# Substitutions in a nanobody against adenosylmethionine decarboxylase

The target is adenosylmethionine decarboxylase from Candidatus Poseidoniales.

Target sequence: MANAHGVHILADYTGFFPKLDNTGEWILSLMEQVIDESTANRVHSHIEEFDGTSSPPGFAAVVLLDESHLTAHCYSEKGWLSIDCFTCGSTNPGAIIDAMHSAIQDASPGIKLEKRKTEARFTNG

Starting nanobody, numbered sequentially like the target: QVQLQESGGGLVQAGGSLRLSCAASGSISSNSVMGWYRQAPGKEREFVATILAGGYARYADSVKGRFTISRDNAKNTVYLQMNSLKPEDTAVYYCAVVVYSRGSWSSGIDYWGQGTQVTVSS

Predicted starting complex, target first:
Amino acid sequence: MANAHGVHILADYTGFFPKLDNTGEWILSLMEQVIDESTANRVHSHIEEFDGTSSPPGFAAVVLLDESHLTAHCYSEKGWLSIDCFTCGSTNPGAIIDAMHSAIQDASPGIKLEKRKTEARFTNG
Amino acid sequence: QVQLQESGGGLVQAGGSLRLSCAASGSISSNSVMGWYRQAPGKEREFVATILAGGYARYADSVKGRFTISRDNAKNTVYLQMNSLKPEDTAVYYCAVVVYSRGSWSSGIDYWGQGTQVTVSS
Repeated sequence: MANAHGVHILADYTGFFPKLDNTGEWILSLMEQVIDESTANRVHSHIEEFDGTSSPPGFAAVVLLDESHLTAHCYSEKGWLSIDCFTCGSTNPGAIIDAMHSAIQDASPGIKLEKRKTEARFTNG
Repeated sequence: QVQLQESGGGLVQAGGSLRLSCAASGSISSNSVMGWYRQAPGKEREFVATILAGGYARYADSVKGRFTISRDNAKNTVYLQMNSLKPEDTAVYYCAVVVYSRGSWSSGIDYWGQGTQVTVSS
């Protein structure tokens, strides 16, 4: 990653069925708390809930950071959750994803990490 | 409207322990963030700890390993177990709640308790 100006970490899960009311609200609150524990500066956050009328039930959540973002997308009936963290500054996206992973696993013990991938962004050449 | 009532403060010798409690009355989501802040004389109010309904907790560096936050979601009550207390922990401790507001720029504390005094003597 020596010549990259950004790093993007993706994590995909199956079996996401936490025993909590309002799972989308919980995920957004978790994202905000994980970010506030990090060196990143939170700028804005938002969540869209999907009730199943136009698209499958679930949610899409975002936390905008100074020069970065953290996102989550969930298909609630299938128990599919995808998260990603894209950073361009000094913030460590691995630490953010690790914290998200630990909390998600605690809340949904049957969860399985299917994929974790790191991509260089804004590369020279 | 949410009201927060702290209890458990007092005077304790250095190295001792205290447990603070804060019960929230009124309508809050079980997913609201609950936590503790403190303010020493002549200083600004500072973050101590927060906890989510699922048990995810974060702590200020100055208290990690000594303080433990927990919550009882059924009672909307948050606790702070303070061990190995030091004179620099002397402060008024405030219970805090963030009631999530979707689409908000900047987040702040939505509700504060009245505070409970903790004094740690050497």

All structures and binding outcomes here are computed, not measured.

## V33P

The V33P variant is predicted to bind worse than the starting design. The nanobody's Val33, in CDR1, only grazes target Ser29 and Gln33, and with proline there the model finds no reliable pose. Such light contacts don't explain the loss.

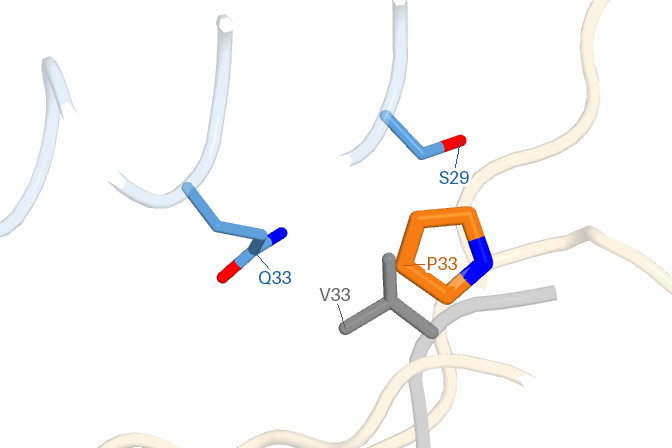
V33P near target Ser29 and Gln33, with the old side chain gray, the new one orange and target residues blue. Each close-up shows one of several predicted models, with close polar atoms joined by dashes; the text follows the consensus of the predictions, so the two can differ.

## L52I + Y56S

The modeled complex suggests that L52I + Y56S loosens binding. In CDR2, Leu52 rests on target Ser29, Leu30 and Gln33, while Tyr56 covers target Leu30, Gln33, Val34 and Ala103. The variant has no dependable pose. Stripping a ring from this largely hydrophobic patch could be costly, but so could moving the branch point at position 52.

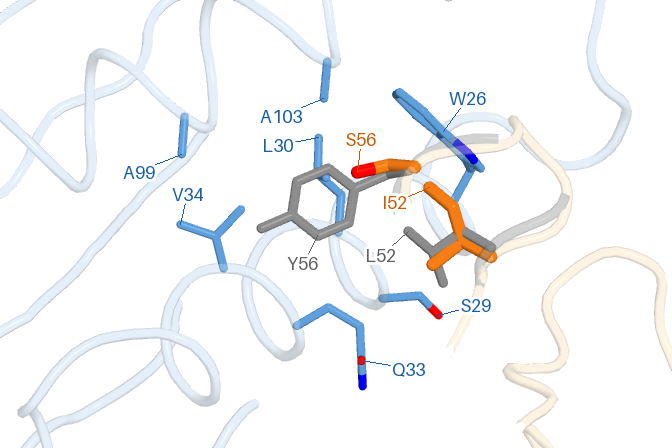
L52I + Y56S overlaid on the earlier pose, near target Leu30, Gln33, Val34 and Ala103.

## V33P + Y100R + R102G

Call V33P + Y100R + R102G probably indistinguishable from the starting design in predicted binding. In CDR3, Tyr100 lies against target Glu25, Leu28 and Ile47. Arginine keeps the Glu25 contact, hydrogen-bonds to target Ser29 and forms a salt bridge with target Glu32.

Gly102 gives up Arg102's hold on target Ile47, Pro33 stays marginal, and the nanobody's Trp105 gains a backbone hydrogen bond with target Ser45. Gains and losses may cancel, and the starting design stays.

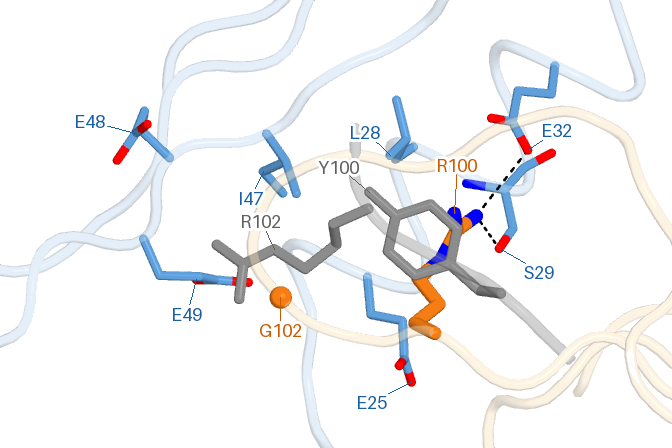
Y100R and R102G near target Glu25, Ser29, Glu32 and Ile47.

## W105G

With W105G, predicted binding stays put. Trp105 in CDR3 leans on target Val43 and His44, which glycine hardly reaches. Elsewhere, the nanobody's Tyr100 and Arg102 gain packing on the target helix, while its Ser29 loses a hydrogen bond to target Glu25. The large ring seems dispensable, but the substitution isn't kept.

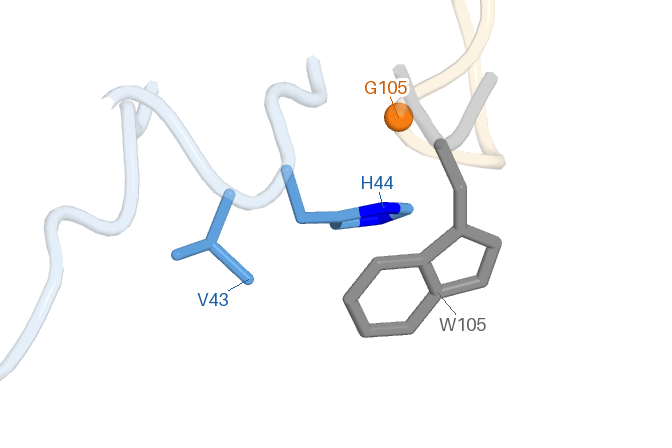
W105G beside target Val43 and His44.

## G103E + S107N

G103E + S107N is predicted to be a worse binder than the starting design. Both CDR3 residues sit at the edge of the interface, Gly103 near target Ser45 and His46, and Ser107 near target Arg42. The variant doesn't dock convincingly. The sparse contacts offer no explanation, though the loop may need glycine's flexibility.

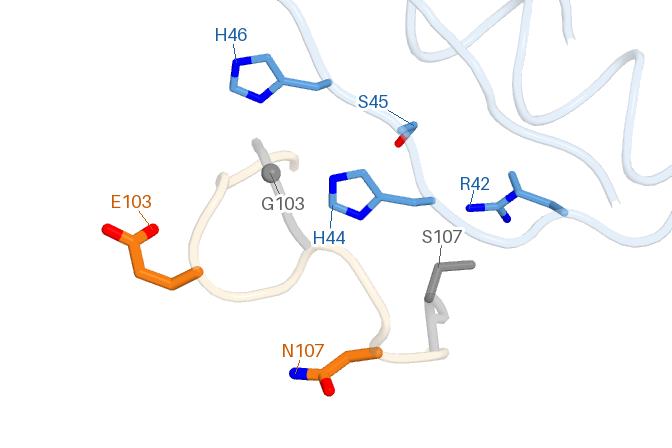
G103E + S107N overlaid on the earlier pose, near target Arg42, Ser45 and His46.

## N31S + Y100D + G103L

Modeling suggests that N31S + Y100D + G103L weakens binding. Asn31 in CDR1 hydrogen-bonds to the target backbone at Asp21 and Asn22 and packs against target Glu25 and Trp26. Serine may be too short for that, aspartate replaces the Tyr100 ring with a negative charge near target Glu25, and leucine adds bulk at position 103. With no settled pose, any of them could be responsible.

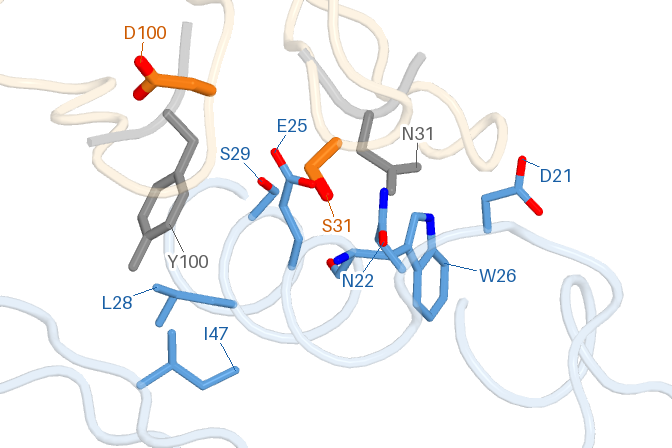
N31S and Y100D overlaid on the earlier pose, near target Asn22, Glu25, Trp26 and Leu28.

## R58L

R58L probably binds more loosely than the starting design, by the model's estimate. Arg58 in CDR2 hydrogen-bonds to target Gln33 and lies along target Asp36 and Glu37, and the leucine variant can't be placed reliably. In this arrangement, arginine's polar, positive tip plausibly suits the acidic end of the helix.

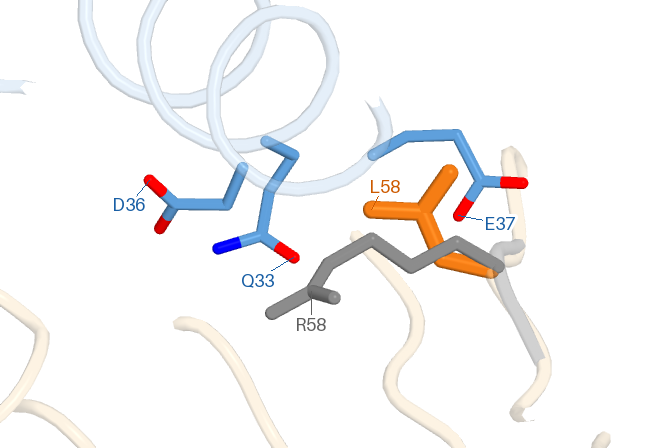
R58L overlaid on the earlier pose, near target Gln33, Asp36 and Glu37.

## G54T + W105G

With G54T + W105G, predicted binding goes up. Gly54 in CDR2 only brushes target Trp26, whereas threonine packs against it and adds a hydrogen bond. Gly105 again sheds the packing on target Val43 and His44. The nanobody's Arg58 gains a salt bridge with target Asp36, and its Ser30 takes over from Asn31 in hydrogen-bonding to target Asp21.

Since W105G alone was neutral, threonine is the likelier source of the gain. Both substitutions carry forward in the best design so far.

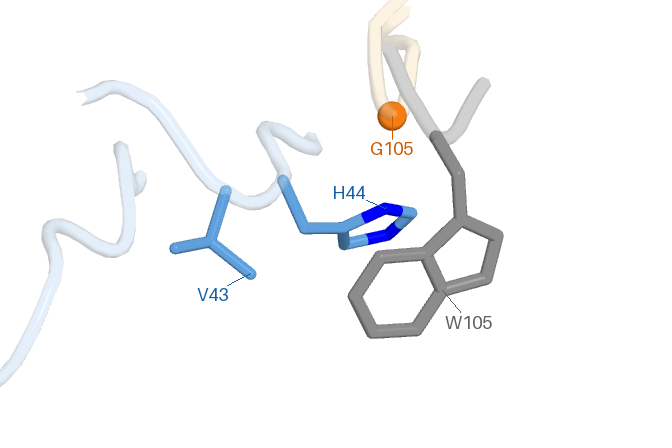
The W105G site of this variant, beside target Val43 and His44.

## Y56A + S104Y + G105Y

Y56A + S104Y + G105Y is predicted to bind far worse than the best design so far. Alanine removes the Tyr56 ring from target Leu30, Gln33, Val34 and Ala103. The new tyrosines enlarge the CDR3 tip, where Ser104 pairs its backbone with target Ser45. No credible pose emerges, and either lost packing or a disturbed loop could be why.

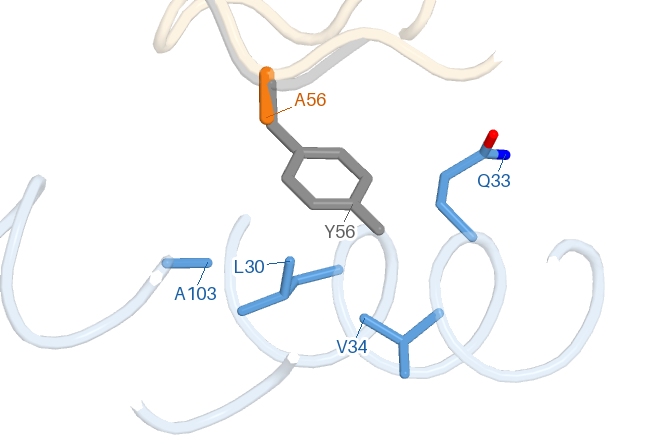
Y56A overlaid on the earlier pose, near target Leu30, Gln33, Val34 and Ala103.

## D110Y

The model suggests that D110Y greatly loosens binding. Asp110, late in CDR3, has no lasting contact with the target, yet the tyrosine variant fails to find a dependable pose. The contacts don't account for this.

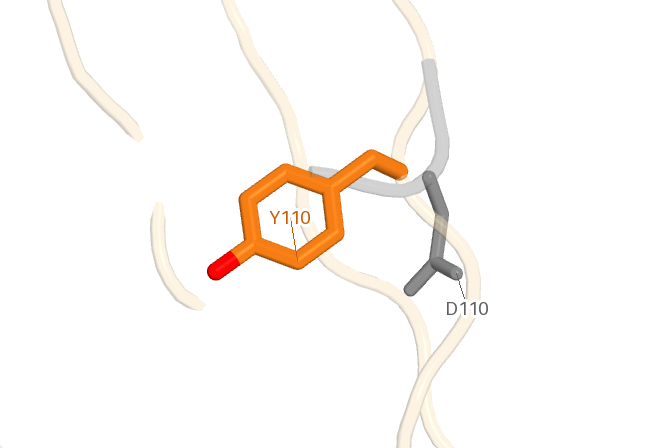
D110Y overlaid on the earlier pose, with no target residue close enough to draw.

## R58L + V98I + D110Y

R58L + V98I + D110Y probably binds far more tightly than the best design so far, according to the model. The pose shifts. Leu58 gives up arginine's hydrogen bond and salt bridge and packs against target Gln33, Val34 and Glu37. Tyr110 now hydrogen-bonds to target Gln33, Asp36 and Arg42, and lies against that arginine. Ile98 in CDR3, where valine made no steady contact, just reaches target Gln33.

The nanobody's framework joins in, with Tyr37 and Phe47 engaging target Asp36. Its Val33 settles onto target Gln33, and its Tyr56 moves to a neighboring helix, at target Ser102, Ala103 and Asp106. Its Ser29 and Ser30 lose their hydrogen bonds to the target.

R58L and D110Y each hurt alone, so their value seems to depend on the new pose. V98I is never tested separately. All three carry forward.

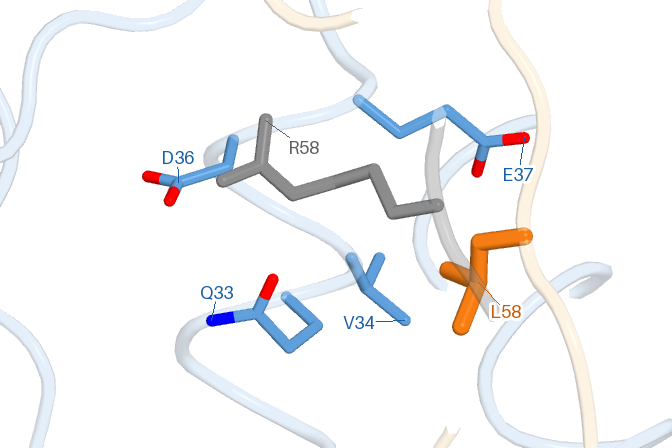
The R58L site of this variant, with target Gln33, Val34, Asp36 and Glu37.

## Y56W

With Y56W, predicted binding drops sharply. Tyr56 fits against target Ser102, Ala103 and Asp106, but tryptophan leaves the pose uncertain. As this is a lone substitution, aromatic character appears insufficient, and the larger ring may not fit.

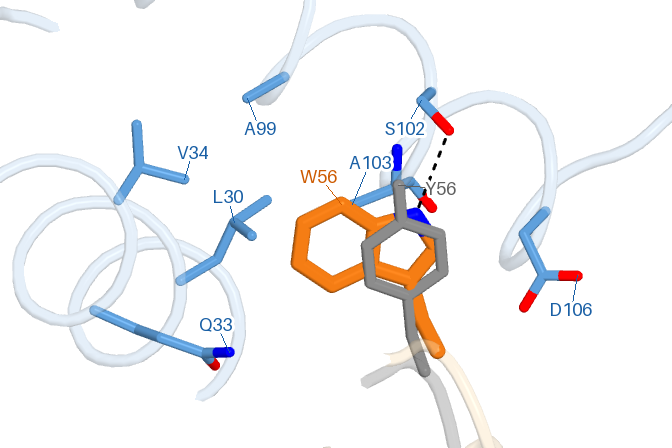
Y56W near target Ser102, Ala103 and Asp106.

## Y56D + L58P

Y56D + L58P is expected to be a far worse binder than the best design so far, and it has no trustworthy pose. Aspartate swaps the Tyr56 ring for a negative charge near target Asp106. Proline replaces the leucine lying on target Gln33, Val34 and Glu37 and could distort the nanobody's strand. Their effects can't be separated.

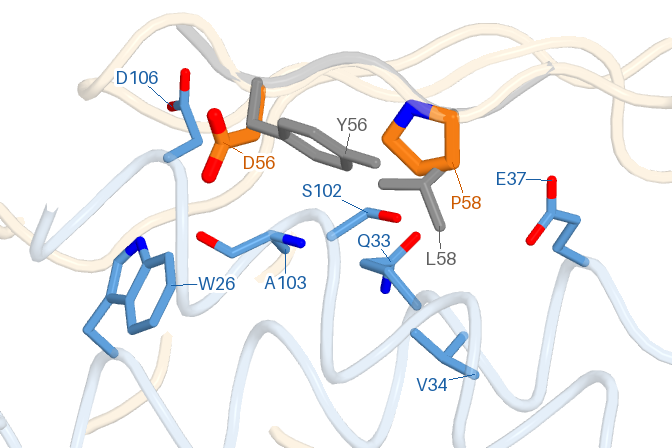
Y56D + L58P overlaid on the earlier pose, near target Val34, Glu37, Ala103 and Asp106.

## V33T + L52M + Y100W

The modeling points to much looser binding for V33T + L52M + Y100W. Val33 packs on target Gln33, and Leu52 on target Trp26, Leu30 and Gln33. Tyr100 spans target Glu25, Leu28, Ser29 and Glu32, hydrogen-bonding to the last. The replacements look conservative, but all alter side chains facing the same helix, and the model can't settle on a pose. No single culprit can be named.

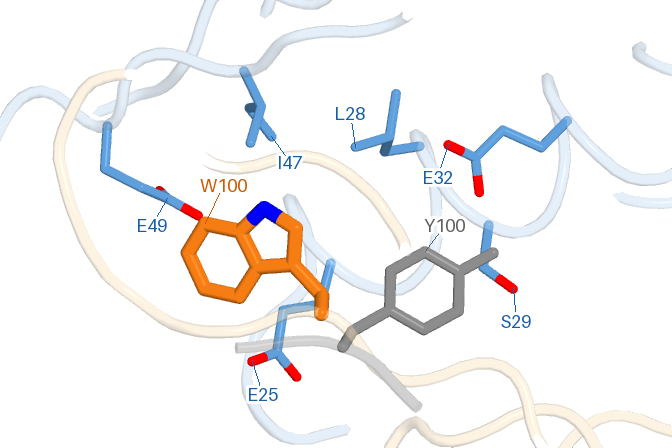
The Y100W site of this variant, near target Glu25, Leu28, Ser29 and Glu32.

## Y56I + G105L

Expect Y56I + G105L to bind far more loosely than the best design so far. Isoleucine lacks the flat ring that Tyr56 lays on target Ser102, Ala103 and Asp106. Gly105 now pairs its backbone with target Ile47, and a leucine side chain might disturb that. Both explanations are tentative, since the variant isn't placed with any certainty.

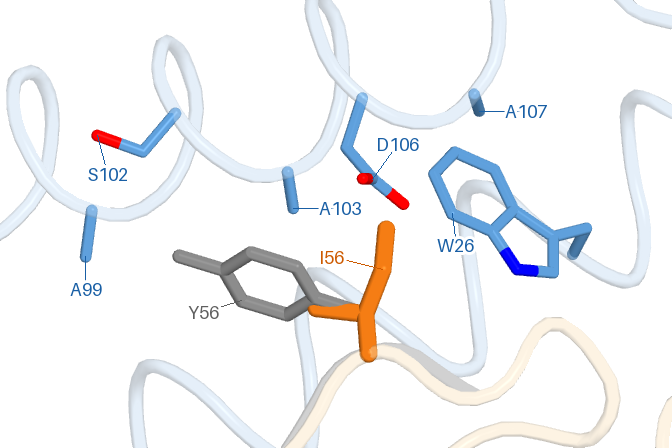
Y56I overlaid on the earlier pose, near target Ser102, Ala103 and Asp106.

## V33P

With V33P on the best design so far, predicted binding rises. Valine packs on target Gln33, and proline keeps that contact while also reaching target Ser29. The same substitution hurt the starting design, where this position was barely engaged, so the shifted pose probably lets the compact ring sit against the helix. Pro33 carries forward.

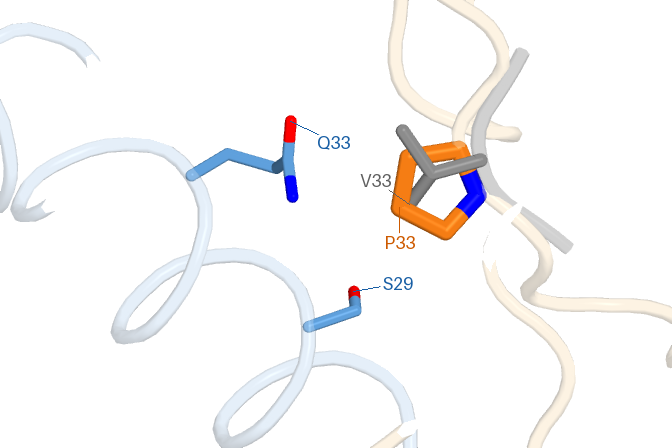
V33P against target Ser29 and Gln33.

## S104R + G108Y

S104R + G108Y is predicted to be a far worse binder than the best design so far. In CDR3, Ser104 packs on target Glu48 and hydrogen-bonds to the backbone of target Glu49. Arginine holds neither, despite its complementary charge. Tyr108 trades glycine's backbone hydrogen bond to target Glu32 for packing on it and a hydrogen bond to target Arg42.

Meanwhile, the nanobody's Tyr100 lets go of target Glu32, and its Gly105 no longer pairs with target Ile47. The added bulk seems to dislodge the loop.

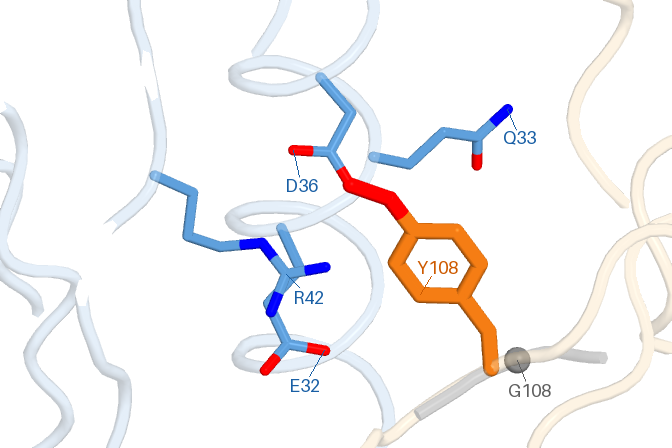
G108Y near target Glu32 and Arg42, with the old nanobody overlaid on the new pose.

## T54G

The model suggests that T54G weakens binding greatly. Thr54 packs against target Trp26, and returning it to glycine leaves no reliable pose. This isolates position 54 and supports the inference that threonine's contact matters, so Thr54 stays.

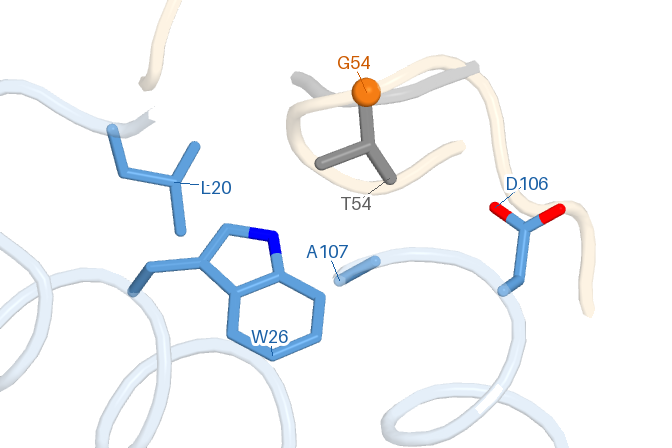
T54G overlaid on the earlier pose, near target Trp26.

## The final design

The best design overall carries V33P + G54T + R58L + V98I + W105G + D110Y. It is predicted to bind far better than the start, and the model is confident in its interface.

Final sequence: QVQLQESGGGLVQAGGSLRLSCAASGSISSNSPMGWYRQAPGKEREFVATILATGYALYADSVKGRFTISRDNAKNTVYLQMNSLKPEDTAVYYCAVIVYSRGSGSSGIYYWGQGTQVTVSS

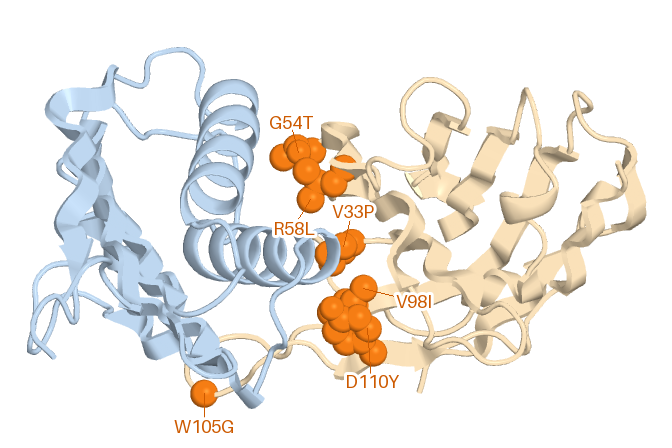
The final complex, with the target pale blue, the nanobody pale orange and the substituted side chains as orange spheres.

## What this target wants from a binder

The predictions favor close packing along the target helix from Glu25 to Glu37. On the nanobody, that means compact Pro33 against target Ser29 and Gln33, threonine at position 54 against target Trp26, and leucines at 52 and 58. Asn31, Thr50 and Tyr100 add hydrogen bonds along the same helix.

Nanobody position 56 appears to want tyrosine against the neighboring helix, since every variant replacing it fares worse, though only tryptophan is tried alone. Around target Asp36 and Arg42, the predictions favor Tyr110 and framework Tyr37 and Phe47. Introduce Leu58, Ile98 and Tyr110 together, with Pro33 on that background.

In the final pose, the model favors small CDR3 residues at 104, 105 and 108, which allow hydrogen bonds involving the backbone with target His46, Ile47, Glu49 and Glu32. Avoid bulk there, glycine at 54 and acidic side chains facing the target's carboxylates, and recheck any substitution when the pose changes.